# Swapping side chains on a minibinder for a DUF3077 protein

The starting design is a 64-residue minibinder that lays a strand and a helix against its target, a DUF3077 domain-containing protein.

Target: MTTDNGKTPLTPGKTRFYQGEGKDAQPLFCIEPGIPCQHAREQASELMDYVRHLTLVGVMDEDPRMVWAAHYLSALAKALMDDAELGMAH

Starting design: MKKKYRVYIILASDPPGEPPYPLIEVDSKNYSKEEVEKILEEYAELVEEVTGEKITVIVEEVEE

The binder's second strand forms backbone hydrogen bonds with a loop at target Cys30 and Glu32, while its helix rests on the helices bearing target Tyr50, Met66 and Tyr72. Target residues are marked as such throughout; all others are the binder's.

Structures and rankings alike come from computer prediction, and nothing here is measured. Each design is built from and compared with the reference, the best design so far.

## Design 1: p.Leu23Gln, p.Asp27His, p.Val50Thr

On the second strand, Leu23 pairs with the backbone of target Glu32 and Asp27 grazes target Gln26 and Leu28. Helix residue Val50 rests on target His53, Leu54, Val57 and Met66. How do glutamine, histidine and threonine compare?

Result: The design ranks lower. Gln23 adds a hydrogen bond to target Gln43, and Thr50 loses target His53. A hydroxyl in a largely nonpolar patch may be costly, though no swap is isolated.

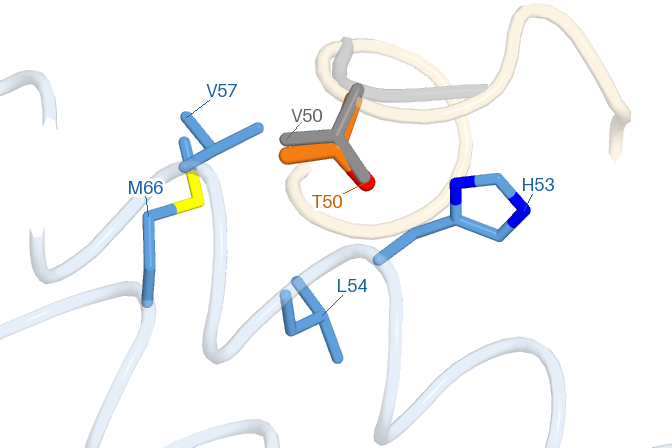
The p.Val50Thr swap, old side chain gray and new orange, with target His53, Leu54, Val57 and Met66 in blue. Dashes in these pictures mark polar contacts in a single prediction; the text counts only contacts that most of the models share.

## Design 2: p.Asp27Ala, p.Tyr31Ile, p.Val36Ile

Asp27 lies at the interface's edge, loop residue Tyr31 leans on target Leu28, and helix residue Val36 has no lasting target contact. What follows from aliphatic replacements?

Result: This design ranks higher and becomes the reference, carrying all three swaps forward. Ala27 and Ile36 make no steady contact, and Ile31 only brushes target Leu28. Although Leu11 now reaches target Gln43, the contacts offer no clear explanation.

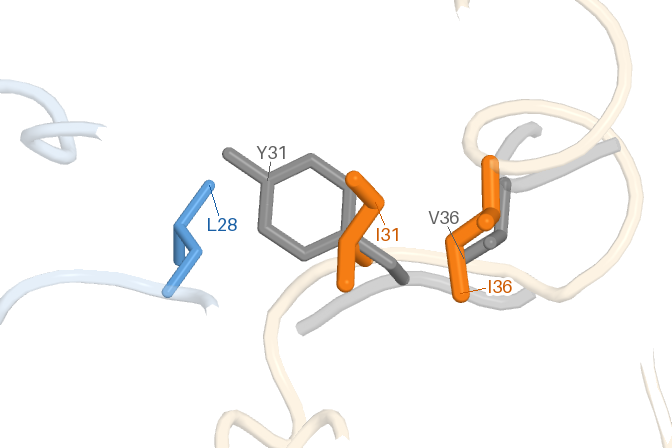
The p.Tyr31Ile and p.Val36Ile swaps, with target Leu28.

## Design 3: p.Pro22Lys, p.Ile24Trp, p.Leu40Ile

Loop residue Pro22 touches target Glu32, strand residue Ile24 nestles among target Phe17, Phe29 and Leu76, and helix residue Leu40 meets target Tyr72. What do lysine, tryptophan and isoleucine do here?

Result: It ranks far lower, and its placement is too uncertain to read contacts. Tryptophan may be too large for the hydrophobic pocket, although the other swaps could contribute.

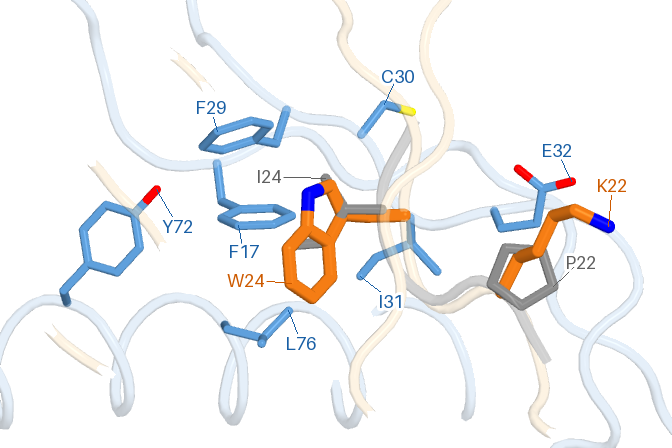
The p.Ile24Trp and p.Pro22Lys swaps, with target Phe17, Phe29, Glu32 and Leu76.

## Design 4: p.Ile9Leu, p.Glu25Thr, p.Val50Ala

First-strand Ile9 grazes target Gln43 and Leu76. Glu25 pairs with the backbone of target Cys30, near the like charge of target Glu32, and Val50 covers its nonpolar patch. Do an isomer and two smaller residues matter?

Result: The ranking is about level, so the reference stays. Leu9 behaves like isoleucine, Thr25 hydrogen-bonds to target Glu32, and Ala50 loses only target His53. Any relief of charge repulsion seems small or offset.

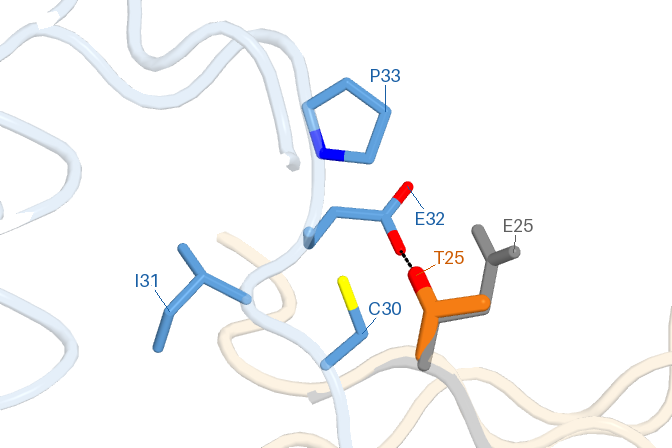
The p.Glu25Thr swap beside target Cys30 through Pro33.

## Design 5: p.Leu40Tyr, p.Val50Leu, p.Glu53Ser

Leu40 contacts target Tyr72, Val50 sits by target Leu54, and loop residue Glu53 hydrogen-bonds to target Tyr50. What if the helix residues grow and the loop residue shrinks?

Result: Together they rank lower. Tyr40 moves onto target Phe29 and Leu73, Leu50 loses target His53, and Ser53 touches target Tyr50 without the hydrogen bond. Extra bulk may seat the helix less well.

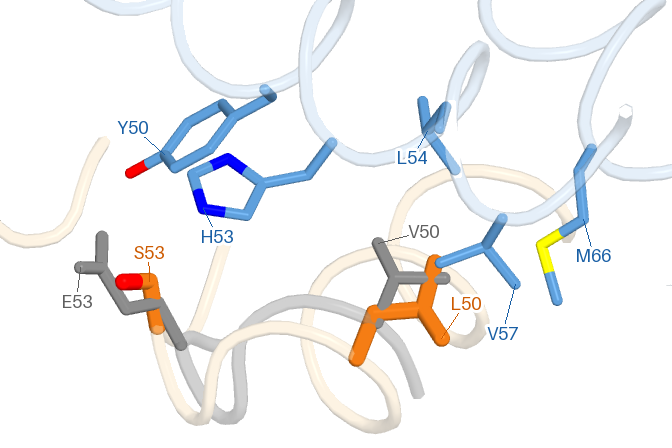
The p.Val50Leu and p.Glu53Ser swaps, with target Tyr50, His53, Leu54, Val57 and Met66.

## Design 6: p.Ser28Ala, p.Tyr43Ala, p.Val50Ala

Loop residue Ser28 has no steady partner. On the helix, Tyr43 lies against target Ala69 and Tyr72, and Val50 reaches target His53. How does alanine fare at all three?

Result: The rank is essentially unchanged. Ala28 stays free, Ala43 keeps only target Ala69, and Ala50 again gives up target His53. The lost contacts appear dispensable, or are balanced by gains such as Glu49's salt bridge to target Arg65.

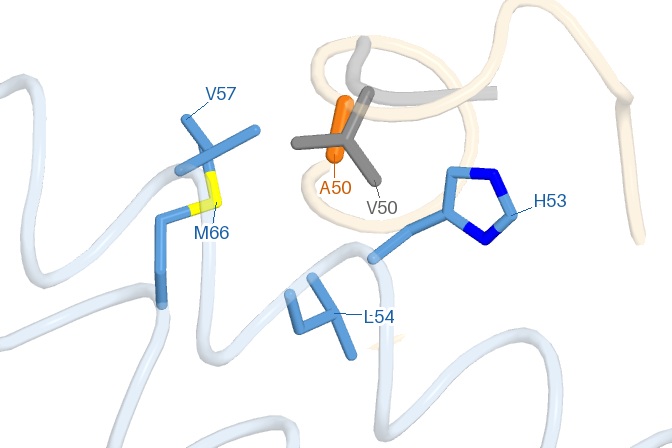
The p.Val50Ala swap, with target His53, Leu54, Val57 and Met66.

## Design 7: p.Tyr21Trp, p.Leu40Ile, p.Glu42Arg

Loop residue Tyr21 covers target Ile35, Pro36 and His39. Along the helix, Leu40 meets target Tyr72 and Glu42 skims target Arg65. What comes of a larger ring, an isomer and a reversed charge?

Result: This design roughly ties with the reference. Trp21 keeps tyrosine's partners, Ile40 loosens from target Tyr72, and Arg42 finds no steady contact. Either ring seems to suit this surface.

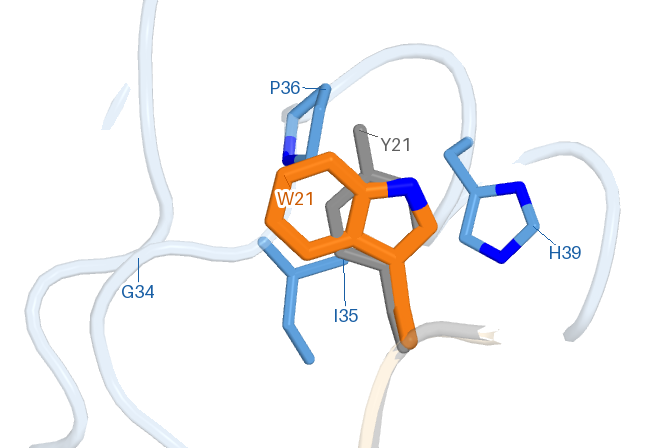
The p.Tyr21Trp swap, with target Ile35, Pro36 and His39.

## Design 8: p.Ile24Phe, p.Leu46Ala, p.Glu53Leu

Ile24 occupies the hydrophobic pocket, helix residue Leu46 touches target Arg65 and Met66, and Glu53 bonds to target Tyr50. Where do phenylalanine, alanine and leucine leave the design?

Result: It ranks about the same. Phe24 retains target Phe17, Phe29 and Leu76, suggesting that the pocket accepts a single ring. Ala46 keeps target Met66, while Leu53 loses a hydrogen bond that seems optional.

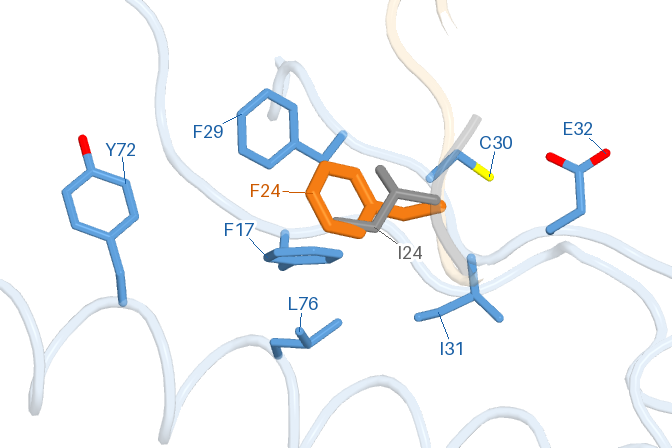
The p.Ile24Phe swap among target Phe17, Phe29 and Leu76.

## Design 9: p.Ile9Phe, p.Tyr21Ser, p.Ile39Trp

Ile9 skims target Gln43 and Leu76, helix residue Ile39 skims target Tyr18, and Tyr21 spans target Ile35, Pro36 and His39. What happens when two rings arrive and one leaves?

Result: The trade ranks lower. Phe9 settles on target Leu76 and Trp39 on target Tyr18, but Ser21 scarcely reaches target His39. The lost loop packing may outweigh the additions.

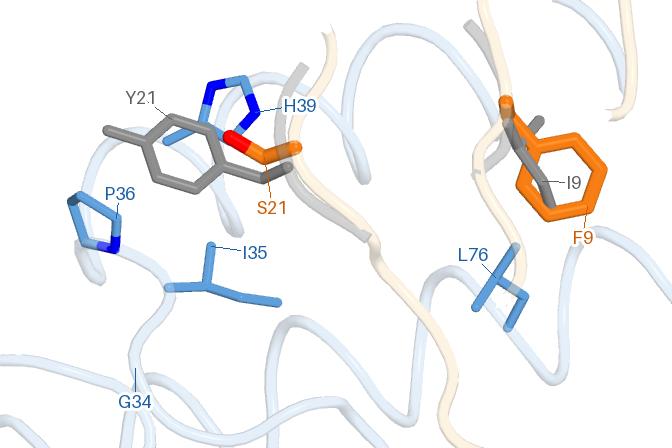
The p.Tyr21Ser and p.Ile9Phe swaps, with target Ile35, Pro36, His39 and Leu76.

## Design 10: p.Pro22Met, p.Ile24Lys, p.Ile55Met

Pro22 rests on target Glu32, Ile24 in its pocket, and loop residue Ile55 on target Tyr50. How do long, flexible replacements fare?

Result: They rank lower. Lys24 makes a backbone bond to target Cys30 but loses the pocket packing, and Leu23's backbone bond disappears. Met22 only grazes the target, and Met55 shifts to target Leu73. A charge probably suits the hydrophobic pocket poorly.

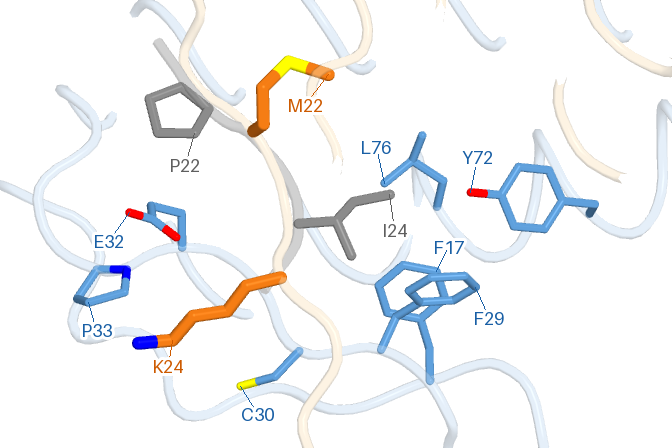
The p.Ile24Lys and p.Pro22Met swaps, with target Phe17, Phe29, Cys30, Glu32 and Leu76.

## Design 11: p.Glu25Ser, p.Asn30Leu, p.Ile31Met

Glu25 sits near the acidic target Glu32. In the following loop, Asn30 has no steady partner and Ile31 brushes target Leu28. What do serine, leucine and methionine change?

Result: The design ranks higher, and all three swaps enter the new reference. Ser25 hydrogen-bonds to target Glu32, which also gains a salt bridge from the binder's Lys4. Leu30 and Met31 cover target Leu28, and Met31 reaches target Phe29. Since Thr25 made a similar bond in a level design, the added hydrophobic packing plausibly contributes.

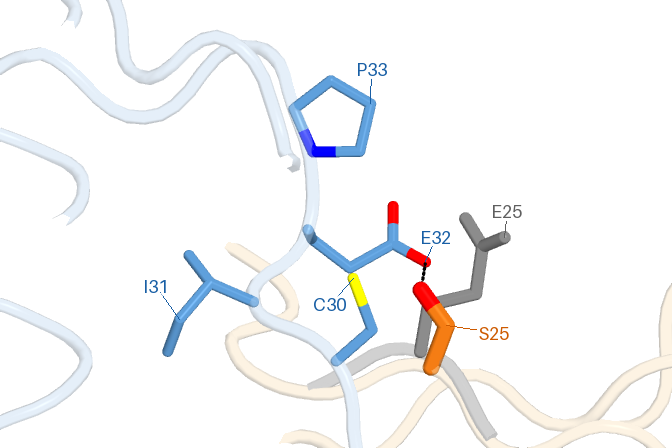
The p.Glu25Ser swap beside target Cys30 through Pro33.

## Design 12: p.Asp14His, p.Val26Phe, p.Val47Ser

Loop residue Asp14 hydrogen-bonds to target Gln43, strand residue Val26 touches target Phe29, and helix residue Val47 meets target Tyr50. How do histidine, phenylalanine and serine compare?

Result: This combination ranks far lower. His14 loses the bond, and Ser47 only skims target Tyr50, Leu54 and Leu73. Phe26 keeps target Phe29 while Met31 loses it. Polarity on the helix's hydrophobic face and crowding by the new ring are both possible causes.

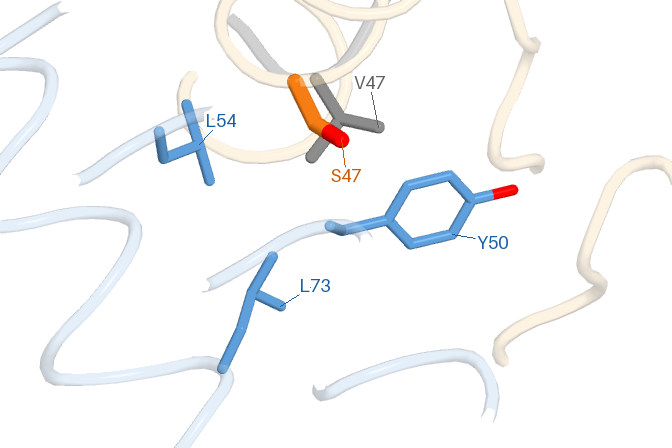
The p.Val47Ser swap, with target Tyr50, Leu54 and Leu73.

## Design 13: p.Tyr21Leu, p.Leu30His, p.Leu46Phe

Tyr21 covers target Ile35, Pro36 and His39; Leu30 covers target Leu28; and Leu46 meets target Arg65 and Met66. What follows from removing the first ring and placing rings at the other sites?

Result: The ranking is lower. Leu21 keeps only target Pro36, His30 and Met31 lose their packing, and Phe46 exchanges target Met66 for target Ala69. Thinner contact from both loops is a likely reason.

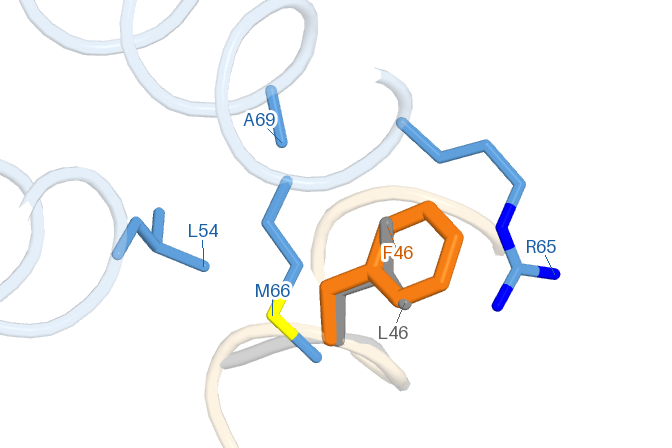
The p.Leu46Phe swap, with target Leu54, Arg65, Met66 and Ala69.

## Design 14: p.Leu11Ala, p.Ser13Tyr, p.Tyr21Arg

In the loop between the strands, Leu11 contacts target Gln43, Glu46 and Tyr50, Ser13 grazes target Glu46, and Tyr21 lies over target Pro36 and its neighbours. What do alanine, tyrosine and arginine do?

Result: The rank holds about steady. Ala11 barely reaches the target and Tyr13 has no steady partner. Arg21 retains target Pro36 and His39, so its long side chain may stand in for the ring.

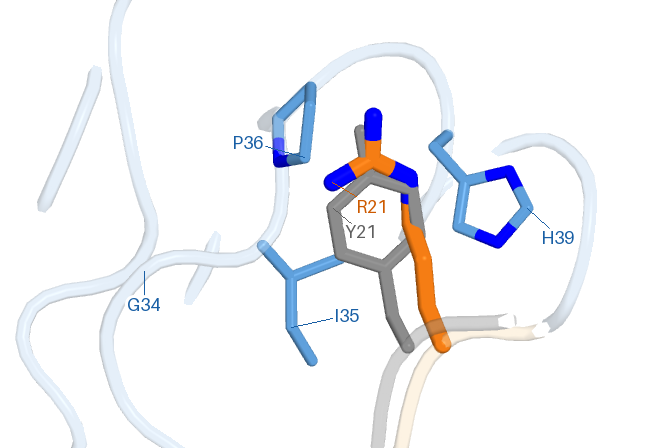
The p.Tyr21Arg swap, with target Ile35, Pro36 and His39.

## Design 15: p.Ile9Leu, p.Pro22Ala, p.Leu46Ala

Ile9 brushes target Gln43 and Leu76, Pro22 touches target Glu32, and Leu46 leans on target Arg65 and Met66. Do an isomer and two alanines make a difference?

Result: The design ranks alongside the reference. Leu9 and Ala22 preserve the old contacts, while Ala46 makes only glancing ones. Neither the proline ring nor the bulk of Leu46 appears essential.

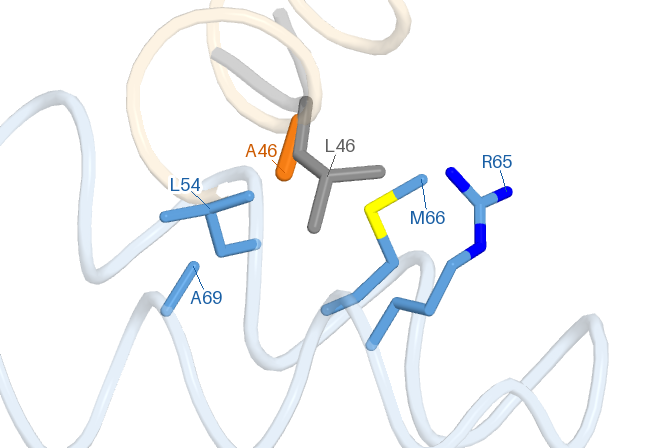
The p.Leu46Ala swap, with target Leu54, Arg65, Met66 and Ala69.

## Design 16: p.Tyr21His, p.Ile24Val, p.Glu53Arg

Tyr21 extends to target His39, Ile24 contacts target Phe17, Phe29 and Leu76, and Glu53 bonds to target Tyr50. How do two smaller relatives and a charge reversal fare?

Result: They rank lower, despite a salt bridge from Arg53 to target Asp49. His21 loses target His39 and Val24 keeps only target Phe17, suggesting that one or both sites are underfilled.

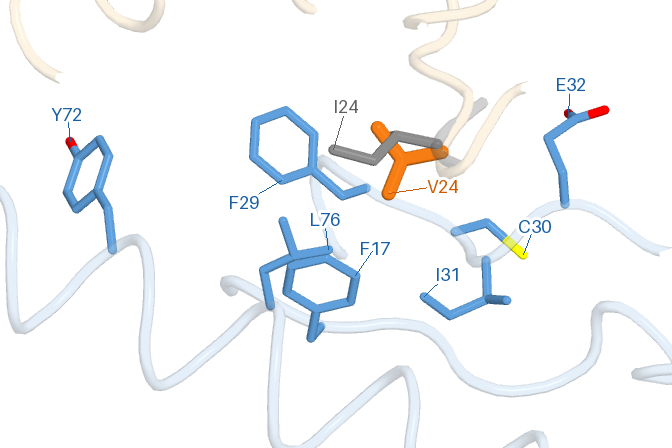
The p.Ile24Val swap among target Phe17, Phe29 and Leu76.

## Design 17: p.Val47Ile, p.Val50Ala, p.Glu53Asp

Val47 and Glu53 both contact target Tyr50, and Val50 lies on the patch around target Leu54. What if each changes size but keeps its chemistry?

Result: The ranking hardly moves. Ile47 adds target Leu73, Ala50 loses target His53, and Asp53 maintains the hydrogen bond. This region seems tolerant of these conservative swaps.

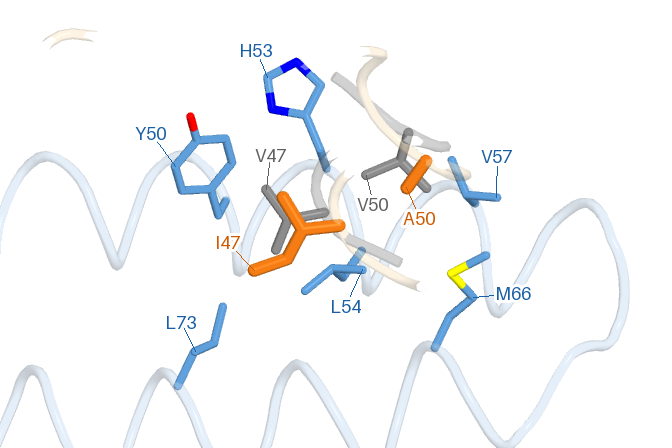
The p.Val50Ala and p.Val47Ile swaps, with target Tyr50, His53, Leu54 and Leu73.

## Design 18: p.Leu11Met, p.Ser25Arg, p.Leu40Lys

Leu11 rests on target Gln43, Glu46 and Tyr50, Ser25 bonds to target Cys30 and Glu32, and Leu40 now has no steady target contact. What do methionine and two positive charges bring?

Result: The design ranks far lower, and the binder shifts position. Met11 makes only faint contacts, Arg25 lies along target Cys30 through Glu32, and Lys40 finds no partner. Arginine may displace the strand, or lysine may disturb the binder's own packing.

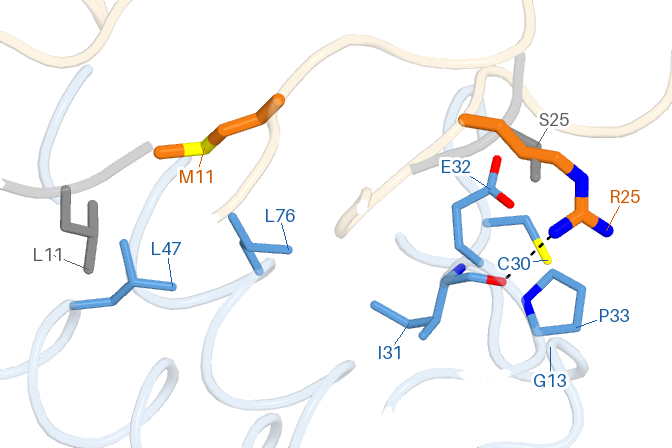
The p.Ser25Arg and p.Leu11Met swaps, with target Cys30, Glu32, Leu47 and Leu76.

## The final design

Design 11 is the best overall, with a confidently predicted interface. It ranks higher than the start and differs from it by p.Glu25Ser, p.Asp27Ala, p.Asn30Leu, p.Tyr31Met and p.Val36Ile.

Final sequence: MKKKYRVYIILASDPPGEPPYPLISVASKLMSKEEIEKILEEYAELVEEVTGEKITVIVEEVEE

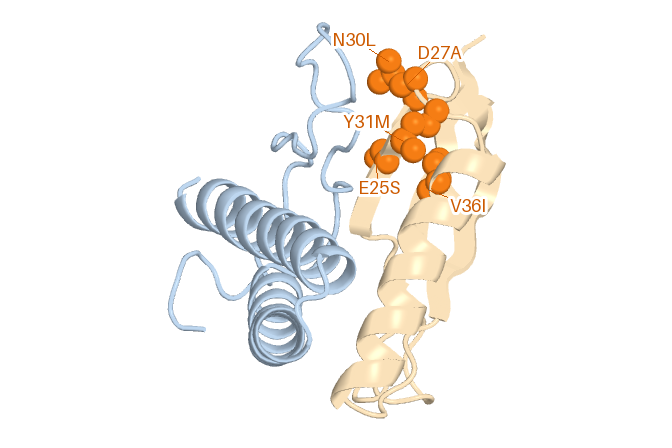
The final complex, target pale blue and binder pale orange, with side chains that differ from the start as orange spheres.

## What this target wants

Because the swaps come in groups, each positional preference is an inference. The predictions favor a strand paired with target Cys30 and Glu32, with isoleucine or phenylalanine at binder position 24 filling the pocket of target Phe17, Phe29 and Leu76. Nearby, they favor a small hydroxyl side chain at position 25 and hydrophobic residues at 30 and 31 over target Leu28 and Phe29.

Position 21 does best when it reaches both target Pro36 and His39, as tyrosine, tryptophan and arginine do. On the helix, the predictions favor valine or isoleucine at 47 and valine or alanine at 50, while 43 and 46 tolerate alanine.

The lower-ranked designs suggest avoiding tryptophan, lysine or valine at 24, shorter side chains at 21, polar residues at 47 or 50, and positive charges introduced together at 25 and 40.